# Mutating an antibody Fv against a Tsukamurella DUF7264 protein

The target is a DUF7264 domain-containing protein from Tsukamurella, possibly just one domain of it.

Target sequence: MSSPLGGGATLLTHRPVKAVIEVYPGQDMEFFLEVPAGGDPWPAGTSAELRFYASAADDAAVLATVMLEVPATGEHIYGRMESADLANLPDRAVFAVYASLPTAPTTDYLIVTGVTKPGKRG

Starting design: VH: QVQLVESGGGVVQPGRSLRLSCAASGFTSSFIFMHWVRQAPGKGLEWVAVIINVGDGKSYIESVKGRFTISRDNSKNTLYLQMNSLRVEDTAVYYCALDRNKIFPTMSNWGQGTLVTVSS VL: DVVMTQSPLSLAVTLGQPASISCRSTQSLELFEGVTVLNWFQQRPGQSPRRLIYKVSDRSSGVPDRFSGSESGTDFTLKISRVEAEDVGLYYCMQGLTLQPTFGQGTKVEIK

Predicted structure:
């Protein structure tokens, strides 16, 4: 099974990757998704965002949106969230990462889903 | 309000092809999951296919693999099912369904269905 | 393969009395903690299906509160607290966890 960021849709059976974001008090968070070696990069002009929702309900309220960086080479998706903004999220906020391809209209993919949880302190 | 309208059903002989369409309207955002579900006369619901992303994430029930192709045209908010090499057992009402939930499939909205009859 | 098994397959209920439909999954339907992807649908005679409940217990808009859903492990229950004439029809559970969603066999609810 190729990674959620991997090559084309030849497998056709993939679901979004399930993930957890651990939130540590006072720490910024970096979000980094690499295209695996040998995978196809994102097309030039692809945009991406990370959204946090209040719950997994239909039409759940959006708590935050982080615009993610996709370099022109398409090698990864990257974003950063300040610790102050992270502190505003409830425990177990639901998140999703979307990629939008530069078609007319844009083509949207849900590539990662999961929840936040408090990080363990050392 | 979201409306789903299927079309393209009809009566055909085994081995022939049909193309189903499902036009979605009454909304302002794109849908992540769109499905075809069928119901043979007097039988239960059977999931047939899903398209998760535009052209990339597709899955099919085993009995239709290699014969049916799901696709979508986001510029028209239309879902398609190309059905080739039709068999008598493909006879059913075909529904399209989609999800207002953007995280996992729930089939929140359904069309009225279009009847496909395969008989000699 | 995730197999969904409903019981009973047919249920005759007196108007105003409760009804209960069970659905069992061959595996956990938890997508991630706190989110279990089990759905219930109603199909009235001659109509297309409509979603009643998703995520085990969340009612769709416009669904009366006499419908409720619950879980215990891989066992799921749809309850109708007081059956009304309009509740006649077929009821299906569906798992949305895998890339191949699957339905239970259906339960026919009728008034006796």
């Amino acid at each position: 099974m190729s990674s959620p960021l991997g090559g084309g849709a030849t497998l056709l059976t993939h679901r979004p990757v399930k993930a957890v974001i651990e939130v540590y008090p006072g720490q910024d968070m970096e979000f980094f998704l690499e295209v695996p070696a040998g995978g196809d990069p994102w097309p030039a002009g692809t945009s991406a965002e990370l959204r946090f929702y209040a719950s997994a309900a239909d039409d759940a309220a959006v708590l935050a949106t982080v615009m993610l960086e996709v370099p022109a080479t398409g090698e990864h998706i990257y974003g950063r969230m300040e610790s102050a903004d992270l502190a505003n999220l409830p425990d177990r906020a639901v998140f999703a990462v979307y990629a939008s391809l530069p078609t007319a209209p844009t083509t949207d993919y849900l590539i990662v889903t999961g929840v936040t949880k408090p990080g363990k302190r050392g | 309000q979201v409306q789903l309208v299927e079309s393209g059903g009809g009566v055909v002989q085994p081995g022939r092809s049909l193309r189903l369409s499902c036009a979605a309207s009454g909304f302002t955002s794109s849908f992540i999951f769109m499905h075809w579900v069928r119901q043979a006369p007097g039988k239960g619901l059977e999931w047939v296919a899903v398209i998760i992303n535009v052209g990339d994430g597709k899955s099919y029930i085993e009995s239709v693999k290699g014969r049916f192709t799901i696709s979508r045209d986001n510029s028209k908010n239309t879902l398609y099912l190309q059905m080739n090499s039709l068999r008598v057992e493909d006879t059913a009402v075909y529904y399209c369904a989609l999800d207002r939930n953007k995280i996992f499939p729930t089939m929140s909205n359904w069309g009225q269905g279009t009847l496909v009859t395969v008989s000699s | 393969d995730v197999v969904m098994t409903q019981s009973p397959l047919s249920l005759a209920v007196t108007l105003g009395q409760p009804a209960s439909i069970s659905c069992r999954s061959t595996q956990s339907l938890e997508l991630f903690e706190g989110v279990t992807v089990l759905n219930w649908f109603q199909q009235r005679p001659g109509q297309s299906p409509r979603r009643l409940i998703y995520k085990v217990s969340d009612r769709s808009s416009g669904v009366p509160d006499r419908f409720s859903g619950s879980e215990s492990g891989t066992d799921f229950t749809l309850k109708i607290s007081r059956v009304e004439a309009e509740d006649v029809g077929l009821y299906y559970c569906m798992q949305g966890l895998t890339l191949q969603p699957t339905f239970g066999q259906g339960t026919k609810v009728e008034i006796k």

Every structure here is a computational estimate, as is every rise or fall in binding. Binder residues are marked HC (heavy chain) or LC (light chain) and numbered sequentially along each chain. Unmarked residues belong to the target.

The starting design sits against the target's A56–D59 loop, where HC R100 forms salt bridges with D58 and D59, and HC N101 hydrogen-bonds to A56 and D58. HC I103 and LC F32 meet the strands around V94, HC I32 rests against L110, and LC L99 lies by H14 and R15. This is the first working design.

## HC T106K

Q: Say we engineer HC T106K into the binder. Is the prediction a gain, a loss or no real change in binding?

A: A loss. The threonine only grazes D58, and with lysine the binder cannot be placed reliably. A nearby acid evidently does not guarantee a useful salt bridge. The working design stands.

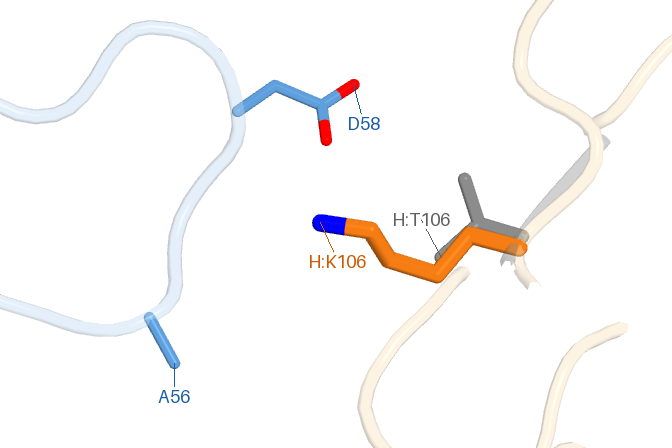
HC T106K on the earlier pose near A56 and D58, with the old side chain gray, the new one orange and target residues blue. Each close-up shows one of several predicted models, with close polar atoms joined by dashes; the text counts only contacts that most of the models share.

## HC I32P/N53H and LC L31Q

Q: Is the binder predicted to improve with HC I32P/N53H and LC L31Q?

A: It appears so. LC L31 merely brushes K18, whereas the polar glutamine hydrogen-bonds to T113 through both side chain and backbone. HC P32 gives up L110, and HC H53 lies loosely by E49 and R51 instead of D108–L110.

The pose shifts, costing HC N101 its hydrogen bonds. In exchange, HC I52 and HC I103 engage Y98, and HC K58 bonds backbone to backbone with D108. No single mutation can take the credit, and all three enter the working design.

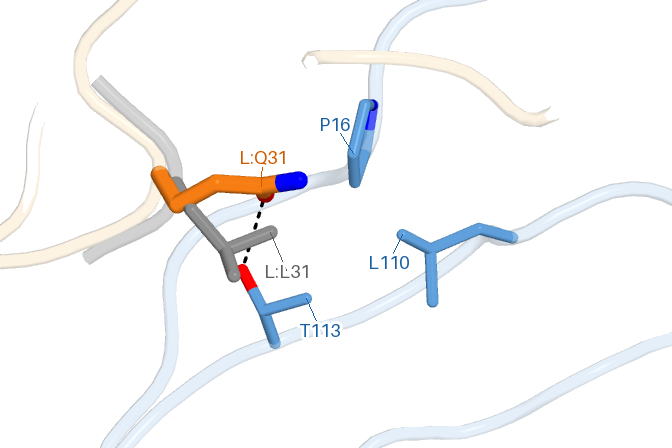
LC L31Q near P16, L110 and T113, with the old binder overlaid on the new pose.

## LC S28Y

Q: Would LC S28Y likely compromise the modelled hold on the target?

A: Yes, probably. The serine's backbone bonds to R15, but tyrosine finds no lasting partner. The pose moves, and new contacts with A56 and K18 come at the expense of others at Y98 and D108. The ring may be too bulky for the earlier arrangement, so serine stays.

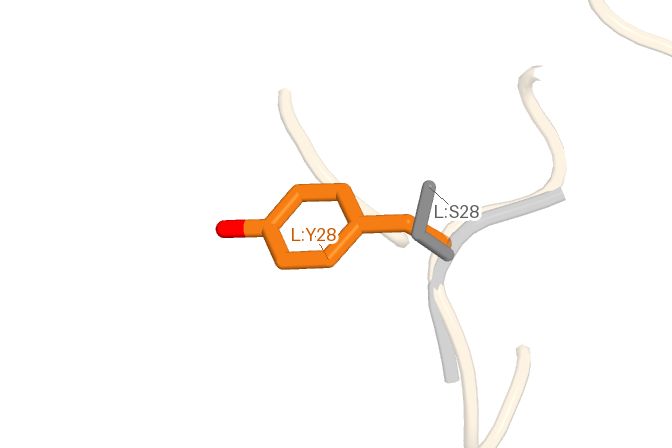
LC S28Y, with the old binder overlaid on the new pose and no target residue close enough to draw.

## HC R100Q and LC T98E

Q: With HC R100Q and LC T98E, which way does predicted binding move?

A: Sharply downward, with no dependable pose. Neutral glutamine cannot reproduce the arginine's salt bridge to D59, a plausible cause, though the glutamate replacing a threonine near H14 may contribute. Neither is kept.

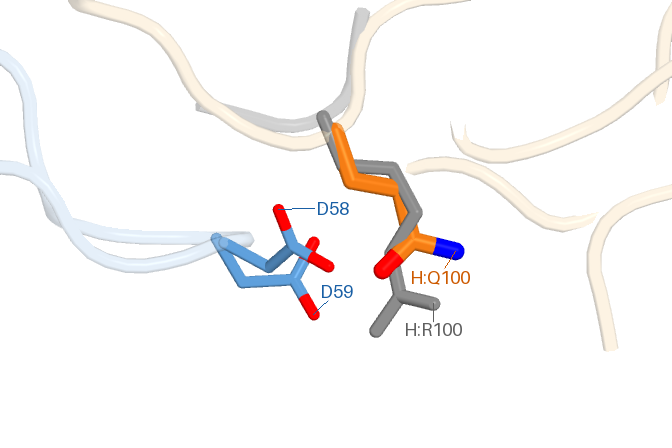
HC R100Q on the earlier pose, beside D58 and D59.

## HC G57A/K58T/I103V

Q: Suppose we introduce HC G57A/K58T/I103V. Should we expect a gain, a loss or little change?

A: A loss. HC A57 stays marginal near D108, while HC T58 loses the lysine's bonds to that residue. The shorter HC V103 touches V94 but gives up Y53, A56 and the backbone bond to Y98. Gains by neighbouring residues apparently fail to compensate, and the variant is dropped.

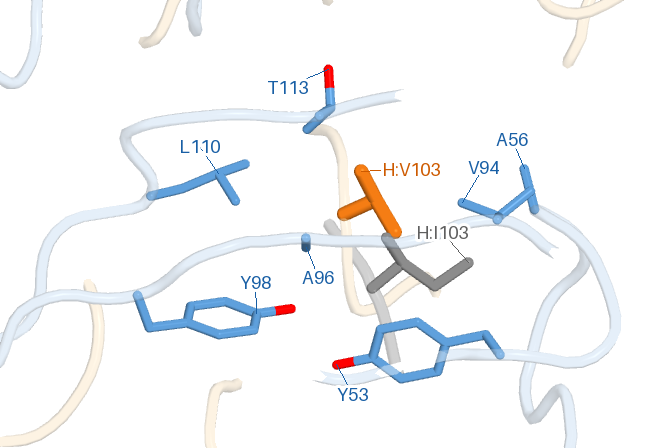
HC I103V among Y53, A56, V94 and Y98.

## HC K58H/N101R

Q: Does HC K58H/N101R improve the binder's computed binding?

A: It appears not; binding worsens greatly and the pose becomes uncertain. HC K58 had bonded to D108 through its backbone, while HC N101 only skirted Y53 and the acidic loop. Arginine suits that loop's charge but might crowd it. The two effects cannot be separated, and both are discarded.

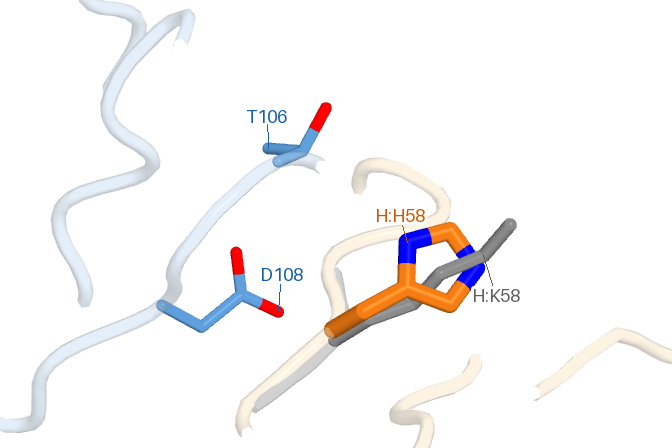
HC K58H near T106 and D108.

## HC K102T and LC S28N

Q: Are HC K102T and LC S28N expected to weaken the binder's hold?

A: Yes, severely, leaving no trustworthy pose. The original residues use their backbones to bond to Y53 and R15, respectively. Side chains influence loop shape, so either mutation might displace such a bond. The working design is unchanged.

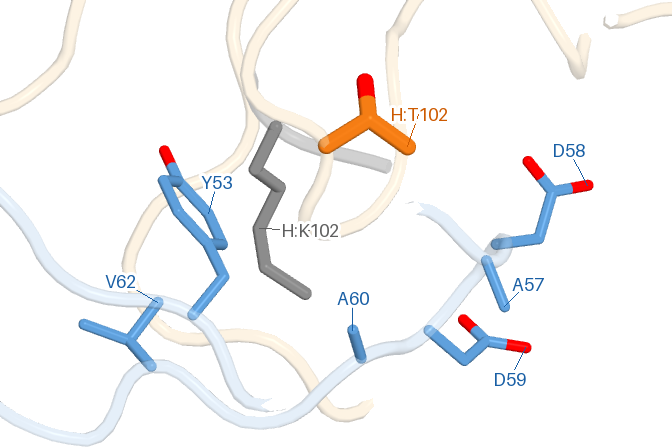
HC K102T near Y53, D58, D59 and A60.

## HC I52Y/S59T

Q: For HC I52Y/S59T, what is the direction of any predicted change in binding?

A: Downward. The larger tyrosine keeps D108 but trades Y98 for Y109, and the threonine meets H14 where serine skimmed D108. Despite gains elsewhere, the HC K58–D108 backbone pairing and LC S28–R15 bond vanish, which may explain the result. The pair is set aside.

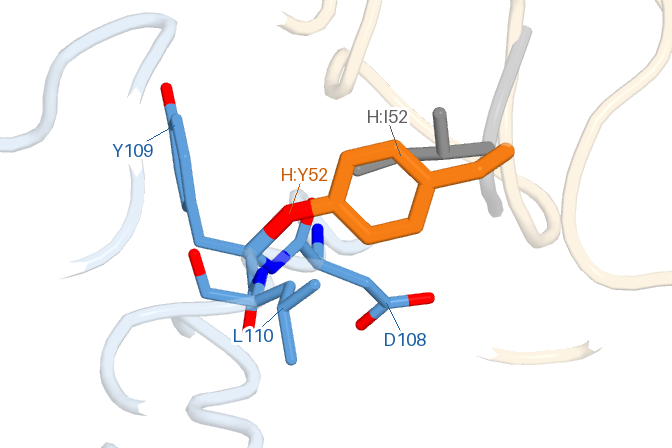
HC I52Y near D108, Y109 and L110, with the old binder overlaid on the new pose.

## HC G57S

Q: Say we make HC G57S. Is binding predicted to gain, lose or stay level?

A: It loses. Glycine hardly reaches T106 and D108, while serine nestles against D108 and hydrogen-bonds to it, so contacts do not explain the decline. Alanine here was also part of a loss, suggesting that the loop benefits from glycine's flexibility. Glycine remains.

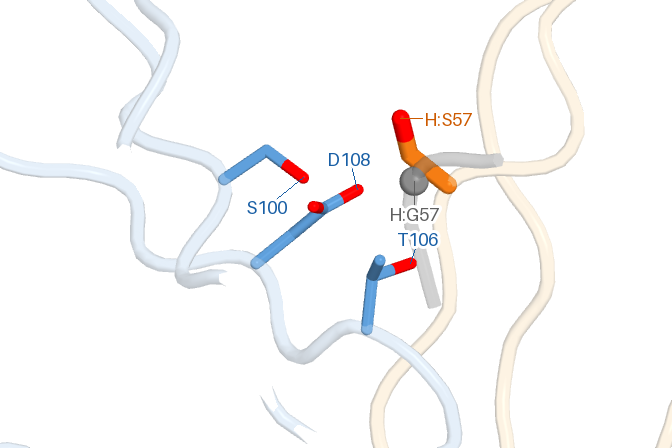
HC G57S near S100, T106 and D108.

## HC G55F

Q: Is the modelled binder improved by HC G55F?

A: It appears so. Glycine makes no consistent contact, whereas phenylalanine lies across S47, A48, E49 and S100. HC N101 also regains its bond to A56. The broad ring probably helps by covering strand surface that glycine leaves bare, and it joins the working design.

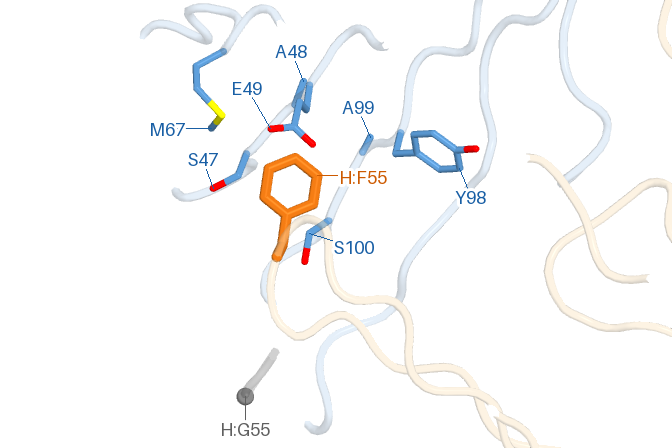
HC G55F by S47, A48, E49 and S100, with the old binder overlaid on the new pose.

## LC F32T/L99F

Q: Would LC F32T/L99F likely loosen the predicted hold?

A: Yes, greatly. LC F32 covers V94 and T113–V115, but the small threonine scarcely reaches V115. LC L99 fits against D108–L110, where phenylalanine fails to settle. Backbone bonds to D108 and Y98 also disappear. Both patches seem sensitive to side-chain shape, and the original residues stay.

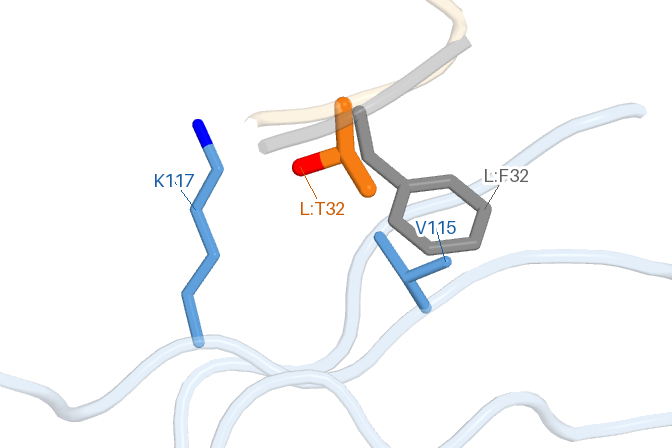
LC F32T near V115 and K117, with the old binder overlaid on the new pose.

## HC P32H and LC V37A

Q: In which direction do HC P32H and LC V37A take computed binding?

A: Upward. Histidine just brushes D59, where proline had no stable contact, and LC position 37 lacks one before and after. Elsewhere, HC F31 now meets V62 and HC K102 leans on Y53. The benefit may be indirect, through the way the loops settle. Both mutations enter the working design.

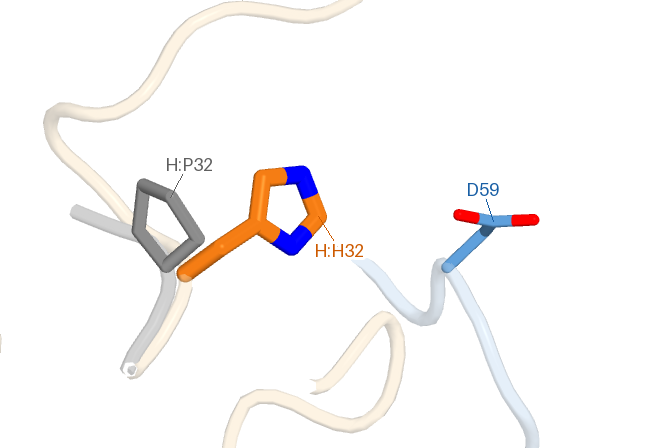
HC P32H beside D59.

## LC S28L/L97V/Q100L

Q: If we build in LC S28L/L97V/Q100L, is the forecast a gain, a loss or no real change?

A: A loss. LC L28 lacks the serine's backbone bond to R15, the shorter LC V97 keeps R15 but misses P16, and LC L100 loses the glutamine's faint touch on H14 and T107. HC K58 also loses its backbone pairing with D108. None is adopted.

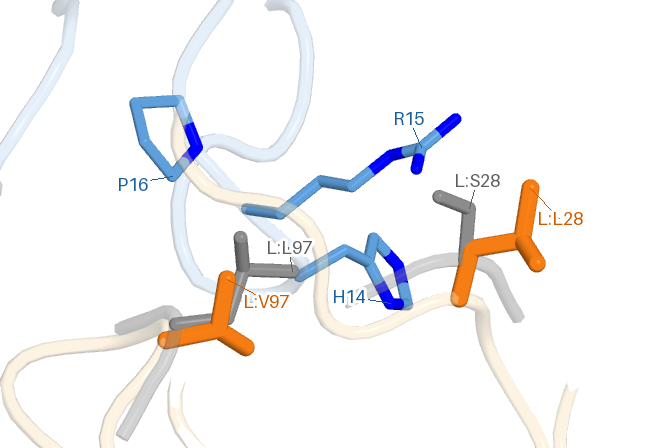
LC L97V and LC S28L near H14, R15 and P16.

## HC F33W and LC S28L

Q: Do HC F33W and LC S28L improve predicted binding?

A: It appears not; binding worsens substantially. Tryptophan still meets Y98, and leucine retains the backbone bond to R15, so local contacts explain little. HC F31 leaves V62 and HC K102 loses its bond to A60, perhaps because the larger ring nudges its surroundings. The working design stands.

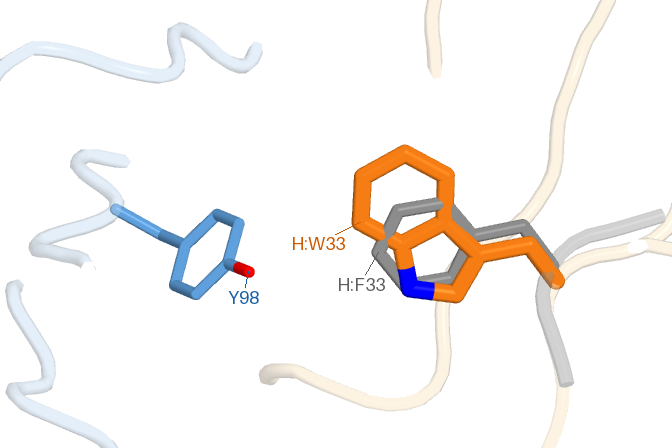
HC F33W beside Y98.

## HC F33W/D99N and LC Q100L

Q: Would HC F33W/D99N and LC Q100L be expected to compromise the hold?

A: Yes, probably. Here tryptophan loses Y98, and HC position 99 remains out of steady contact. LC L100 presses more closely on H14 than glutamine does, and contacts form with Y53, R92 and R15. Losses at V62, P105 and the D108 backbone apparently outweigh them, so the variant is not retained.

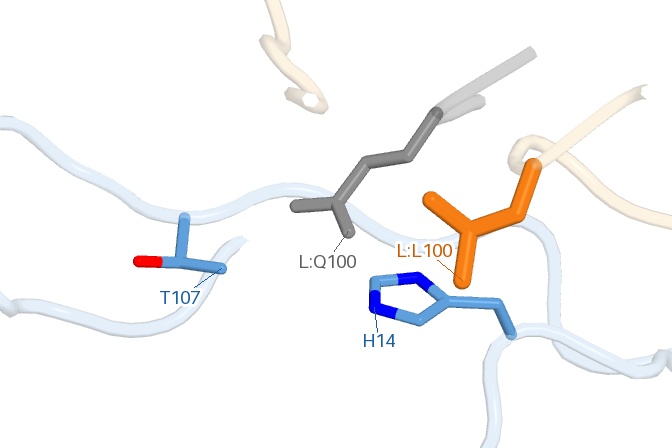
LC Q100L near H14 and T107.

## LC S28L/Q100L

Q: For LC S28L/Q100L, which way does modelled binding go?

A: Downward. The bond to R15 fades to a light touch, and LC L100 leaves H14 and T107. The HC K58–D108 backbone pairing and LC L99's contact with L110 go too. The earlier loss with these two mutations therefore did not require LC L97V. Neither is carried forward.

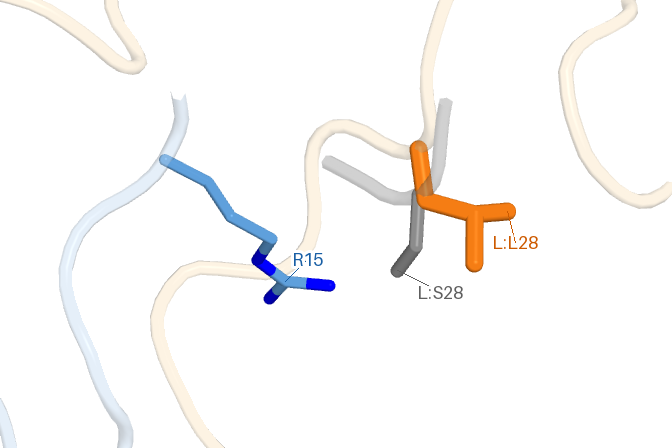
LC S28L beside R15.

## The final design

The best design overall carries HC I32H/N53H/G55F and LC L31Q/V37A. Its predicted binding is far better than the starting design's, with moderate confidence in the interface.

Final design: VH: QVQLVESGGGVVQPGRSLRLSCAASGFTSSFHFMHWVRQAPGKGLEWVAVIIHVFDGKSYIESVKGRFTISRDNSKNTLYLQMNSLRVEDTAVYYCALDRNKIFPTMSNWGQGTLVTVSS VL: DVVMTQSPLSLAVTLGQPASISCRSTQSLEQFEGVTALNWFQQRPGQSPRRLIYKVSDRSSGVPDRFSGSESGTDFTLKISRVEAEDVGLYYCMQGLTLQPTFGQGTKVEIK

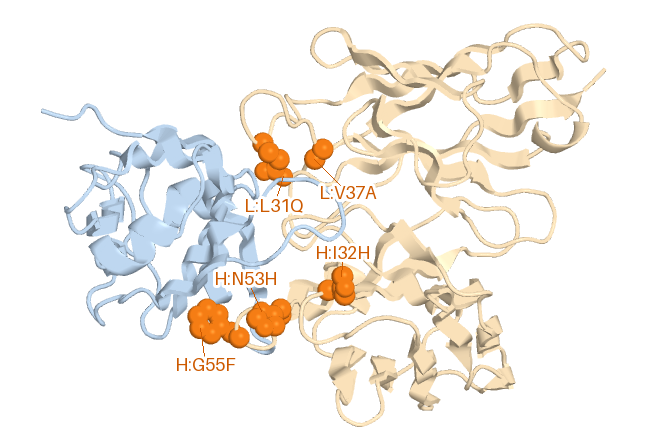
The final complex, with the target pale blue, the binder pale orange and side chains that differ from the start as orange spheres.

## What this target wants

The predictions favor broad, well-fitted nonpolar side chains on the target's strands. HC F55, the only gain traced to one mutation, covers S47–E49 and M67. HC F33 meets Y98, HC I103 spans Y53, A56 and V94, LC F32 covers V94 and T113–V115, and LC L99 lies along D108–L110.

They also favor keeping HC R100 and HC K102 at the acidic D58–D59 loop, LC Q31 as a hydrogen-bonding partner for T113, and the backbone bonds from HC K58 to D108 and LC S28 to R15.

The models argue against replacing HC G57 or LC S28, or adding lysine at HC position 106. With less certainty, since these mutations came in groups, they discourage larger rings at HC positions 33 and 52 or LC position 99, and smaller side chains at HC position 103 or LC position 32. An added contact is best judged by what the rest of the interface keeps.